The target is Sensors of blue-light using FAD, from Erythrobacter sp. EC-HK427, possibly a single domain of the protein.

Target sequence: MQAAGEAMISLVYVSTSSGALAAEELAALQAQASRTNARCGVTGMLVYDGARFMQLLEGAERVVNATMGRIQQDSRHQGLSILRRDEITERECPDWSMRVIALPLTAAGSATEFAGSLPGEMAPETRMLFTSFASSAGKER

Starting binder: DELERLAEELREAHEEFVEHMEEVMEENQERLERRAEGGGELTEEEREREEETERRQDARVQRALRRYLKVYKKLEKLLAERNR

Structure prediction before any mutation:
Amino acid sequence: MQAAGEAMISLVYVSTSSGALAAEELAALQAQASRTNARCGVTGMLVYDGARFMQLLEGAERVVNATMGRIQQDSRHQGLSILRRDEITERECPDWSMRVIALPLTAAGSATEFAGSLPGEMAPETRMLFTSFASSAGKER
Amino acid sequence: DELERLAEELREAHEEFVEHMEEVMEENQERLERRAEGGGELTEEEREREEETERRQDARVQRALRRYLKVYKKLEKLLAERNR
């Protein structure tokens, strides 16, 4: 499926939410991002723990960079830090234009259930990033 | 033994990565708050200093992540050898 000669990248970032997002705001974000990402050939997921975001984006380098530009202007978060940027040959979330997963702030057991919901194609390295993020939510302070 | 040692090392590397990630996020939020109070005057020098700070912060978190992944790959290799 991957076109020869076109670089595809994977990018993971974390950021701080500017304020609490209600369930309907997260649903709207997912719907909007899914439409835009499907049109541009971007796949990924976004995890929100009530205070922080972690997002995976996959796609052609130019398109992911443009998507990151829009994300950096989004007022719903701030303080973005890139954890990983790699050239890839296969997507880890190929069926997700954008999946938003909300984590409980303090509920026990949710990190384990979250790990079970990740795509089977996700590399162990990427899985560890997201499970580490999920396990630190709600326990730290 | 070696499996137990690597598992303990993985836990320590994980905690270090999470701690660095949280420190950078907190530092960024503090910087943004100071910027907002300062009235938003971004000279070219200030922009360059911000970019350098961001590069150093990203490098710090990425280094911790690389150490965490290195330990994980060692453990994964050991488990594969034992299941052979």

None of these binders has been made or assayed, so all structures and binding effects are predictions.

## Mutant 1

What does p.Tyr72Asn do in the second helix of the starting binder, the first template?

Result: Predicted binding is essentially unchanged, and the template stays. Neither version docks reliably, so no contacts can be compared.

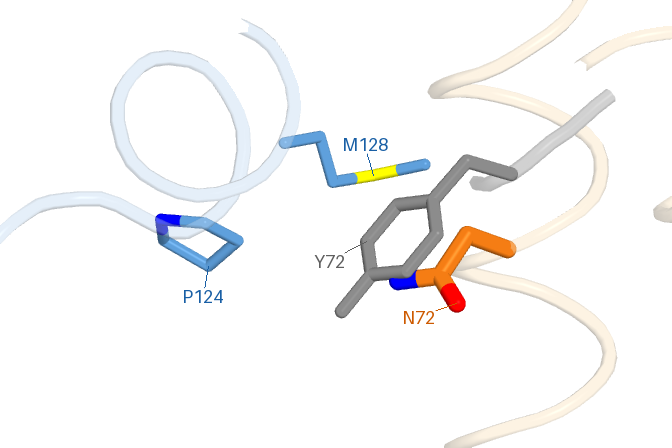
In p.Tyr72Asn, the old side chain is gray, the new one orange, and target residues Pro124 and Met128 blue. Throughout, dashed lines are the polar contacts of just the one model drawn; the text counts only contacts that most of the models share.

## Mutant 2

How does p.Leu65Phe, in the same helix, fare?

Result: It is predicted to bind far better and becomes the template. The binder now has a well-defined placement, with Phe65 against the target's helical residues Glu125, Met128 and Leu129. The broad aromatic ring probably covers their nonpolar atoms better than leucine can.

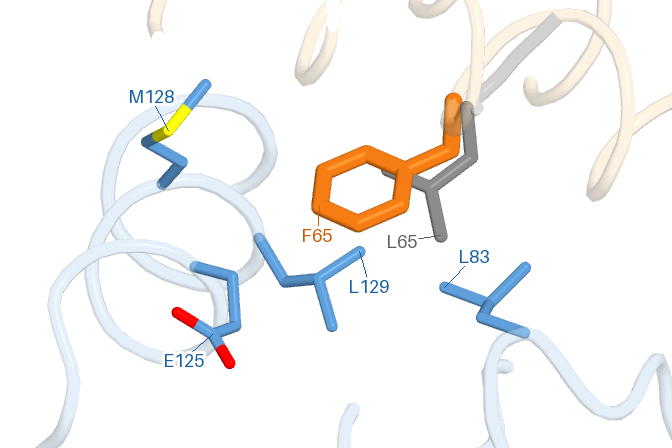
The p.Leu65Phe substitution is shown with target Leu83, Glu125, Met128 and Leu129.

## Mutant 3

What follows from p.Glu22Leu in the binder's first helix?

Result: The substitution is expected to enhance affinity and is carried forward. Both side chains only graze target Arg52 and Ser136, so the contacts do not explain the gain.

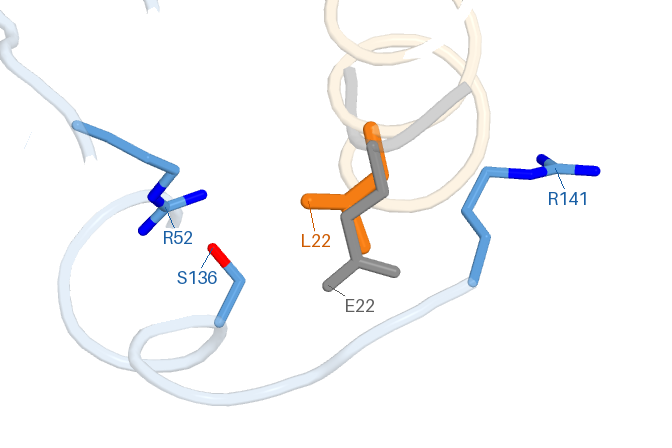
Target Arg52, Ser136 and Arg141 accompany p.Glu22Leu.

## Mutant 4

Does p.Glu26Asp, a turn further along, alter binding?

Result: It is predicted to be tolerated, without displacing the template. Glu26 just brushes target Arg141, and the shorter aspartate makes no lasting contact. That marginal interaction seems dispensable.

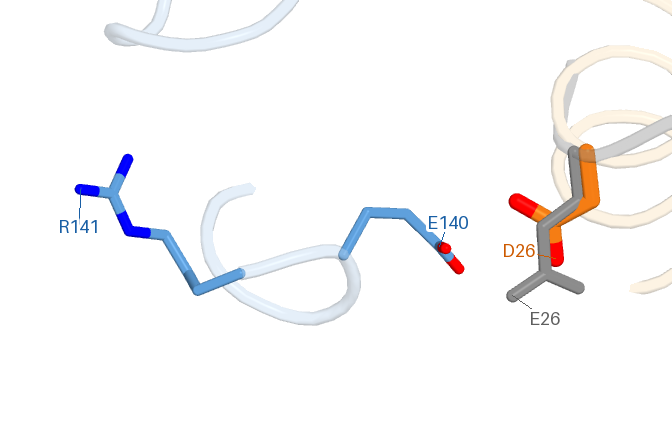
The p.Glu26Asp substitution appears with target Glu140 and Arg141.

## Mutant 5

What happens when p.Phe65Tyr adds a hydroxyl to the ring?

Result: The mutant is predicted to bind worse and is dropped. Tyr65 keeps target Leu129, reaches Arg84 and hydrogen-bonds to the Glu125 backbone, but no longer packs against Glu125 or Met128. Binder Gln29 also gains a hydrogen bond to target Gln78. The polar gains apparently fail to repay the altered packing.

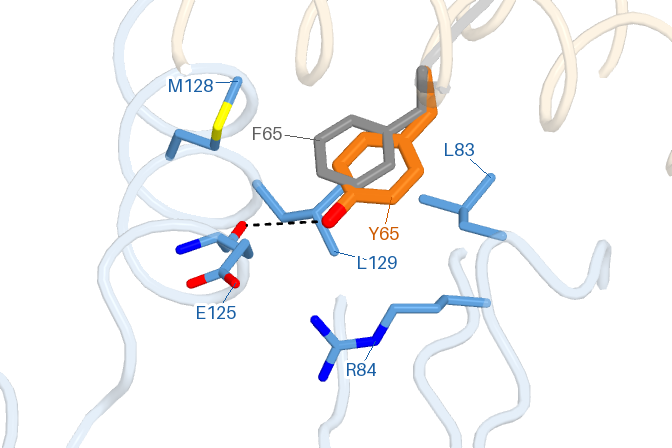
Target Arg84, Glu125, Met128 and Leu129 are drawn around p.Phe65Tyr.

## Mutant 6

What is the effect of p.Met21Phe in the first helix?

Result: It is predicted to be severely damaging and is rejected. Met21 rests on Val14 in a target strand, and phenylalanine keeps that contact while adding target Phe133. The contacts alone do not explain the loss, though a rigid ring may fit poorly where flexible methionine can adapt.

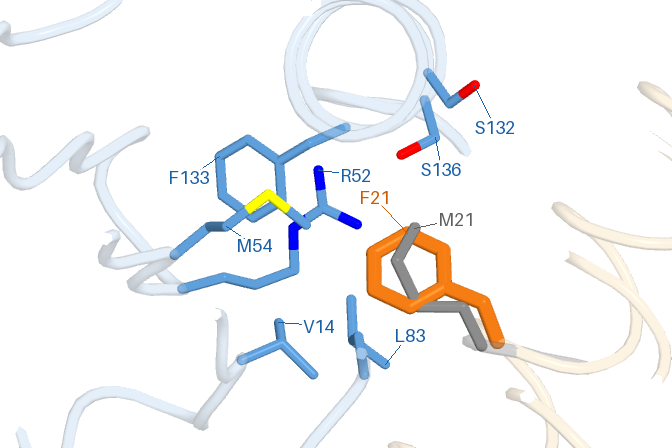
The p.Met21Phe substitution is shown with target Val14, Met54 and Phe133.

## Mutant 7

How does the binder respond to p.Asn28Leu?

Result: Affinity is expected to fall, so Asn28 stays. Asparagine lightly touches target Gly79, Leu80 and Ser81, whereas leucine presses against Ser15, Gly79 and Leu80. Binder Met21 and Met25 gain target Phe133, but packing is lost between binder His14 and target Ser132 and between Met25 and target Ser15. Binder Asp58 also loses its hydrogen bond to the target's Ile82 backbone. Leucine may shift the binder at a net cost.

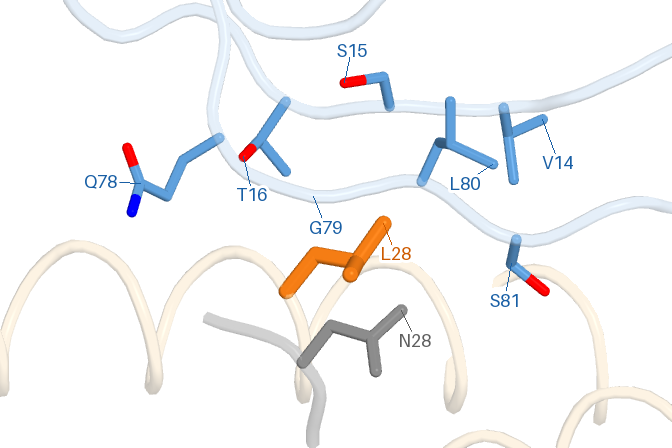
Target Ser15, Gly79, Leu80 and Ser81 appear with p.Asn28Leu.

## Mutant 8

What comes of shortening a first-helix acid with p.Glu19Asp?

Result: The predicted effect is neutral, and the template is retained. Glu19 has no persistent partner, while Asp19 meets target Arg141 in a salt bridge. Competition from water may make an ion pair with this loop worth little.

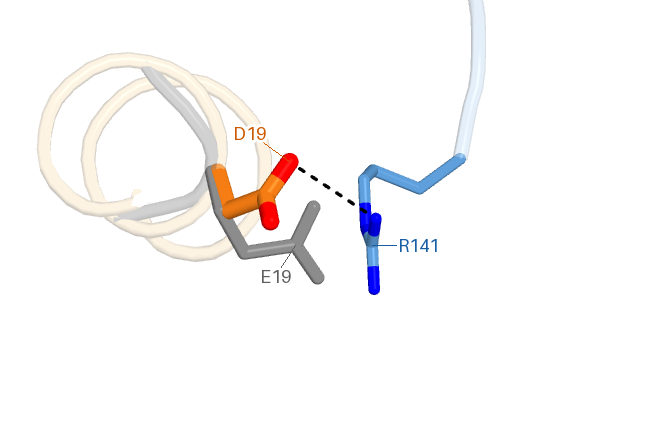
The p.Glu19Asp substitution is drawn with target Arg141.

## Mutant 9

How does p.Gln62His affect the second helix's contacts and binding?

Result: It is expected to reduce affinity sharply and is discarded. Gln62 hydrogen-bonds to the backbone of target Ile82 and leans on Leu83. Histidine bonds to the Leu83 backbone instead. Binder Asp58 loses both its hydrogen bond and its packing with Ile82, although binder Met21 gains target Phe133. Polar pairing with this strand appears to need precise geometry.

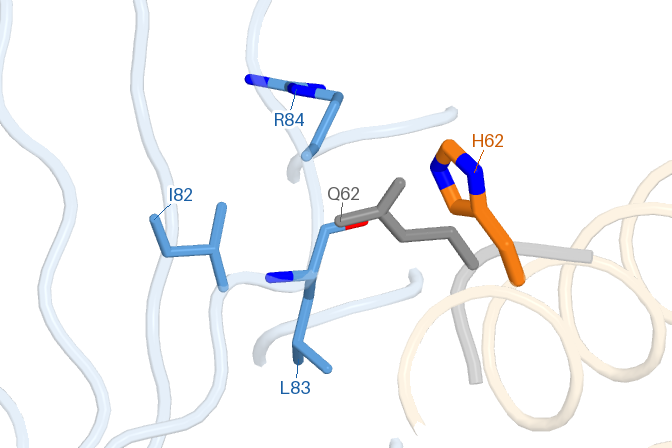
Target Ile82, Leu83 and Arg84 are shown with p.Gln62His.

## Mutant 10

What does p.His14Leu do in the first helix?

Result: This mutant is predicted to bind worse, so histidine remains. His14 both touches and hydrogen-bonds to target Ser132, while leucine can only touch it. The missing bond is the likely cost, despite new contacts from binder Met21 to target Phe133 and binder Gln29 to target Gln78.

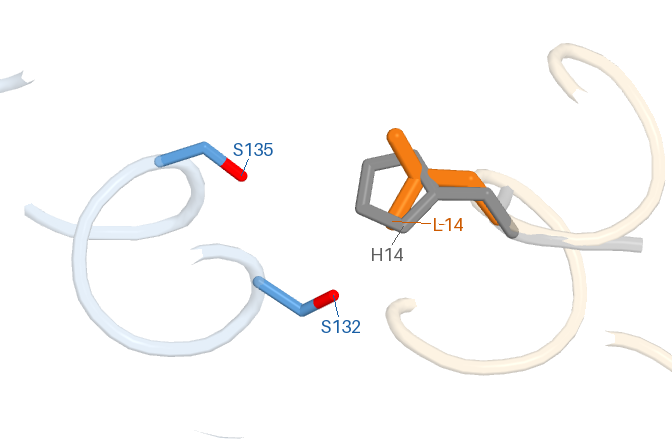
The p.His14Leu substitution appears with target Ser132 and Ser135.

## Mutant 11

Does removing a charge with p.Glu19Gln matter?

Result: It is predicted to be tolerated and is not adopted. Neither residue holds a target contact. Together with the aspartate mutant, this suggests position 19 contributes little.

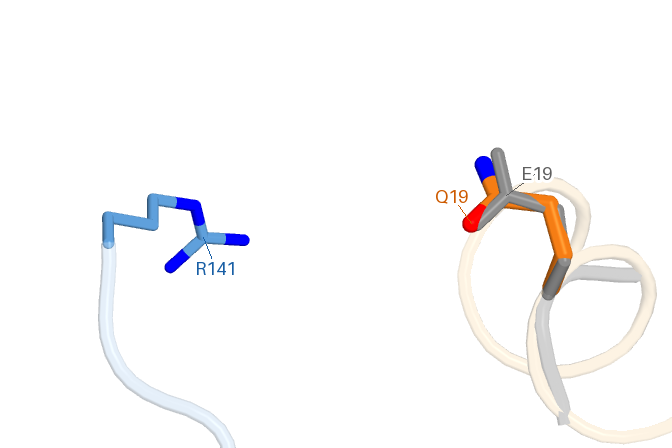
Target Arg141 is drawn with p.Glu19Gln.

## Mutant 12

What if p.Asp58Phe replaces a second-helix acid with a ring?

Result: Expected affinity stays about level, and the template stands. Asp58 contacts target Ser81 and Ile82, hydrogen-bonding to the latter's backbone. Phenylalanine instead lies along Ile82, Leu83 and Arg84. Target Leu83 gains binder Met21 but loses binder Val61 and Gln62, and Gln62 gives up its bond to Ile82. New nonpolar packing may roughly offset these losses.

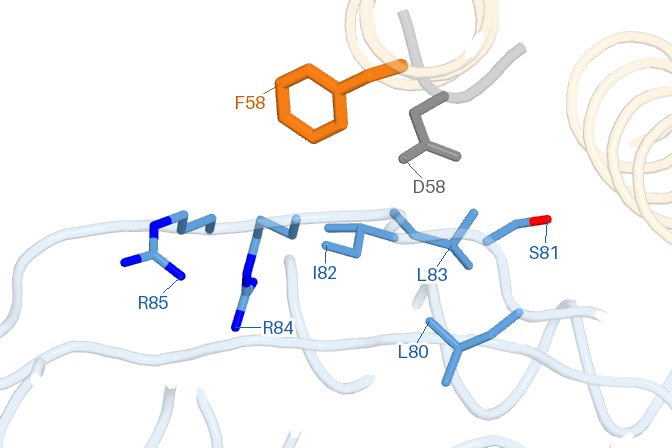
The p.Asp58Phe substitution is shown with target Ser81, Ile82, Leu83 and Arg84.

## Mutant 13

How does p.Met21Gln, similar in length but polar, compare?

Result: It is predicted to bind far worse and is set aside. Met21 contacts target Val14, but with glutamine the binder has no reliable placement. Given the phenylalanine outcome, this position probably needs both nonpolar character and a suitable shape.

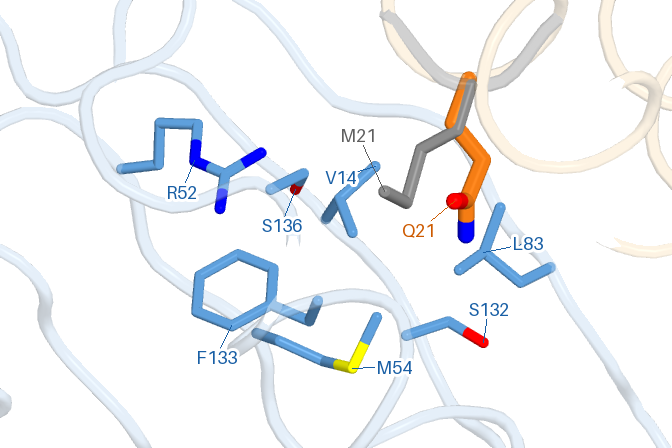
The p.Met21Gln mutant is laid onto the template's pose, with target Val14, Met54 and Phe133.

## Mutant 14

What does exchanging acid for amide in p.Glu26Gln bring?

Result: Predicted binding hardly moves, so Glu26 is kept. The faint contact with target Arg141 disappears, as it does with aspartate, again at no evident cost.

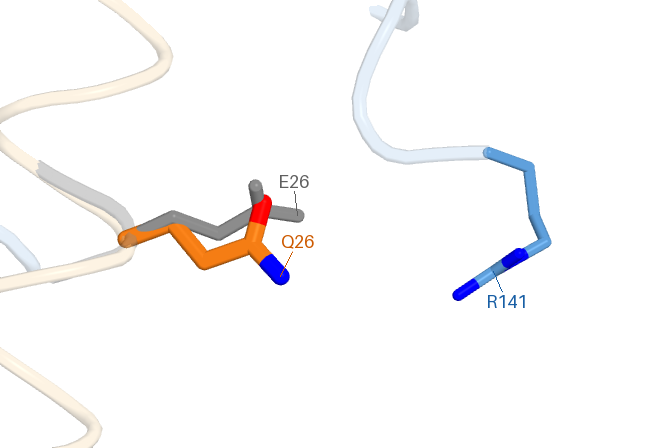
Target Arg141 accompanies p.Glu26Gln.

## Mutant 15

What is the effect of a smaller second-helix side chain in p.Leu69Val?

Result: It is predicted to be advantageous and enters the template. Leu69 touches target Glu125 and Met128, valine only Glu125. Meanwhile binder Gln29 settles against target Thr16 and Gln78, hydrogen-bonding to the latter. Less bulk here may let the first helix seat more closely.

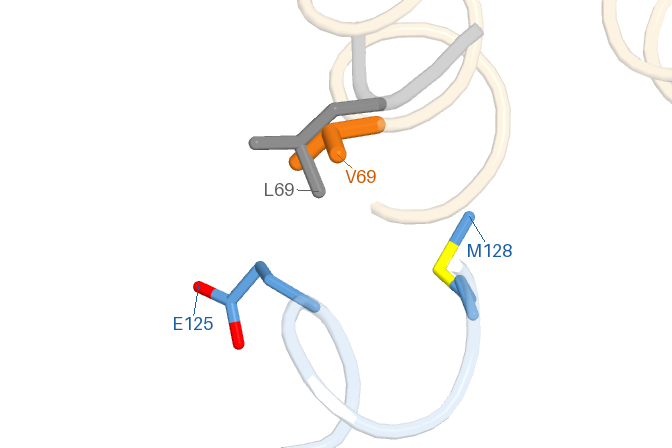
The p.Leu69Val substitution is drawn with target Glu125 and Met128.

## Mutant 16

With Leu22 and Val69 in place, how does the reversion p.Phe65Leu fare?

Result: It is expected to reduce affinity greatly, and Phe65 stays. Leucine keeps target Leu129 but trades Glu125 for Leu83. Binder Asn28 loses a hydrogen bond to target Ser81, and binder Gln29 its packing on target Thr16 and Gln78. Binder Met21 gains target Phe133 and binder Tyr68 bonds to target Ser132, evidently without compensating. The ring seems to position the whole binder.

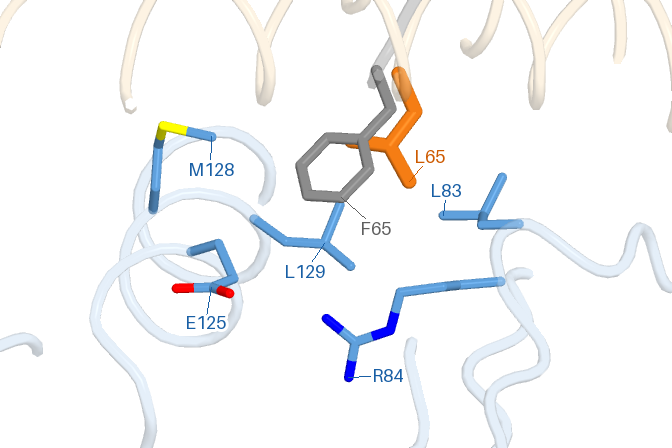
Target Leu83, Glu125, Met128 and Leu129 are shown with p.Phe65Leu.

## What the predictions favor

The best design, p.Glu22Leu/p.Leu65Phe/p.Leu69Val, is predicted to bind far better than the starting binder, with a well-defined interface.

Final binder: DELERLAEELREAHEEFVEHMLEVMEENQERLERRAEGGGELTEEEREREEETERRQDARVQRAFRRYVKVYKKLEKLLAERNR

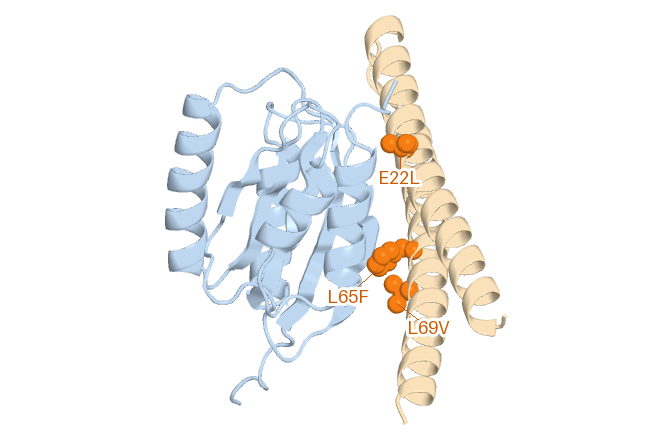
The final complex shows the target in pale blue, the binder in pale orange and the substituted side chains as orange spheres.

Against the target's helical surface, the predictions favor binder Phe65 on Glu125 and Leu129, a compact Val69 beside it, and His14 hydrogen-bonded to Ser132. Binder Phe17, Tyr68 and Tyr72 add aromatic packing, and Lys73 pairs with target Glu125, though these roles are inferred from the model alone.

Along the target's 78–83 loop and strand, they favor well-placed polar groups: binder Gln29 with Gln78, Asn28 with Gly79 and Ser81, and Gln62 with the Ile82 backbone. Binder Asp58 joins this network, though phenylalanine serves about equally. Methionine is preferred at binder position 21, and leucine over glutamate at 22, where it finally contacts target Lys139.

The models argue against leucine or tyrosine at binder position 65, phenylalanine or glutamine at 21, histidine at 62, and leucine at 14 or 28. Pairing positions 19 or 26 with target Arg141 offers little, and an added contact alone is no assurance of better predicted binding.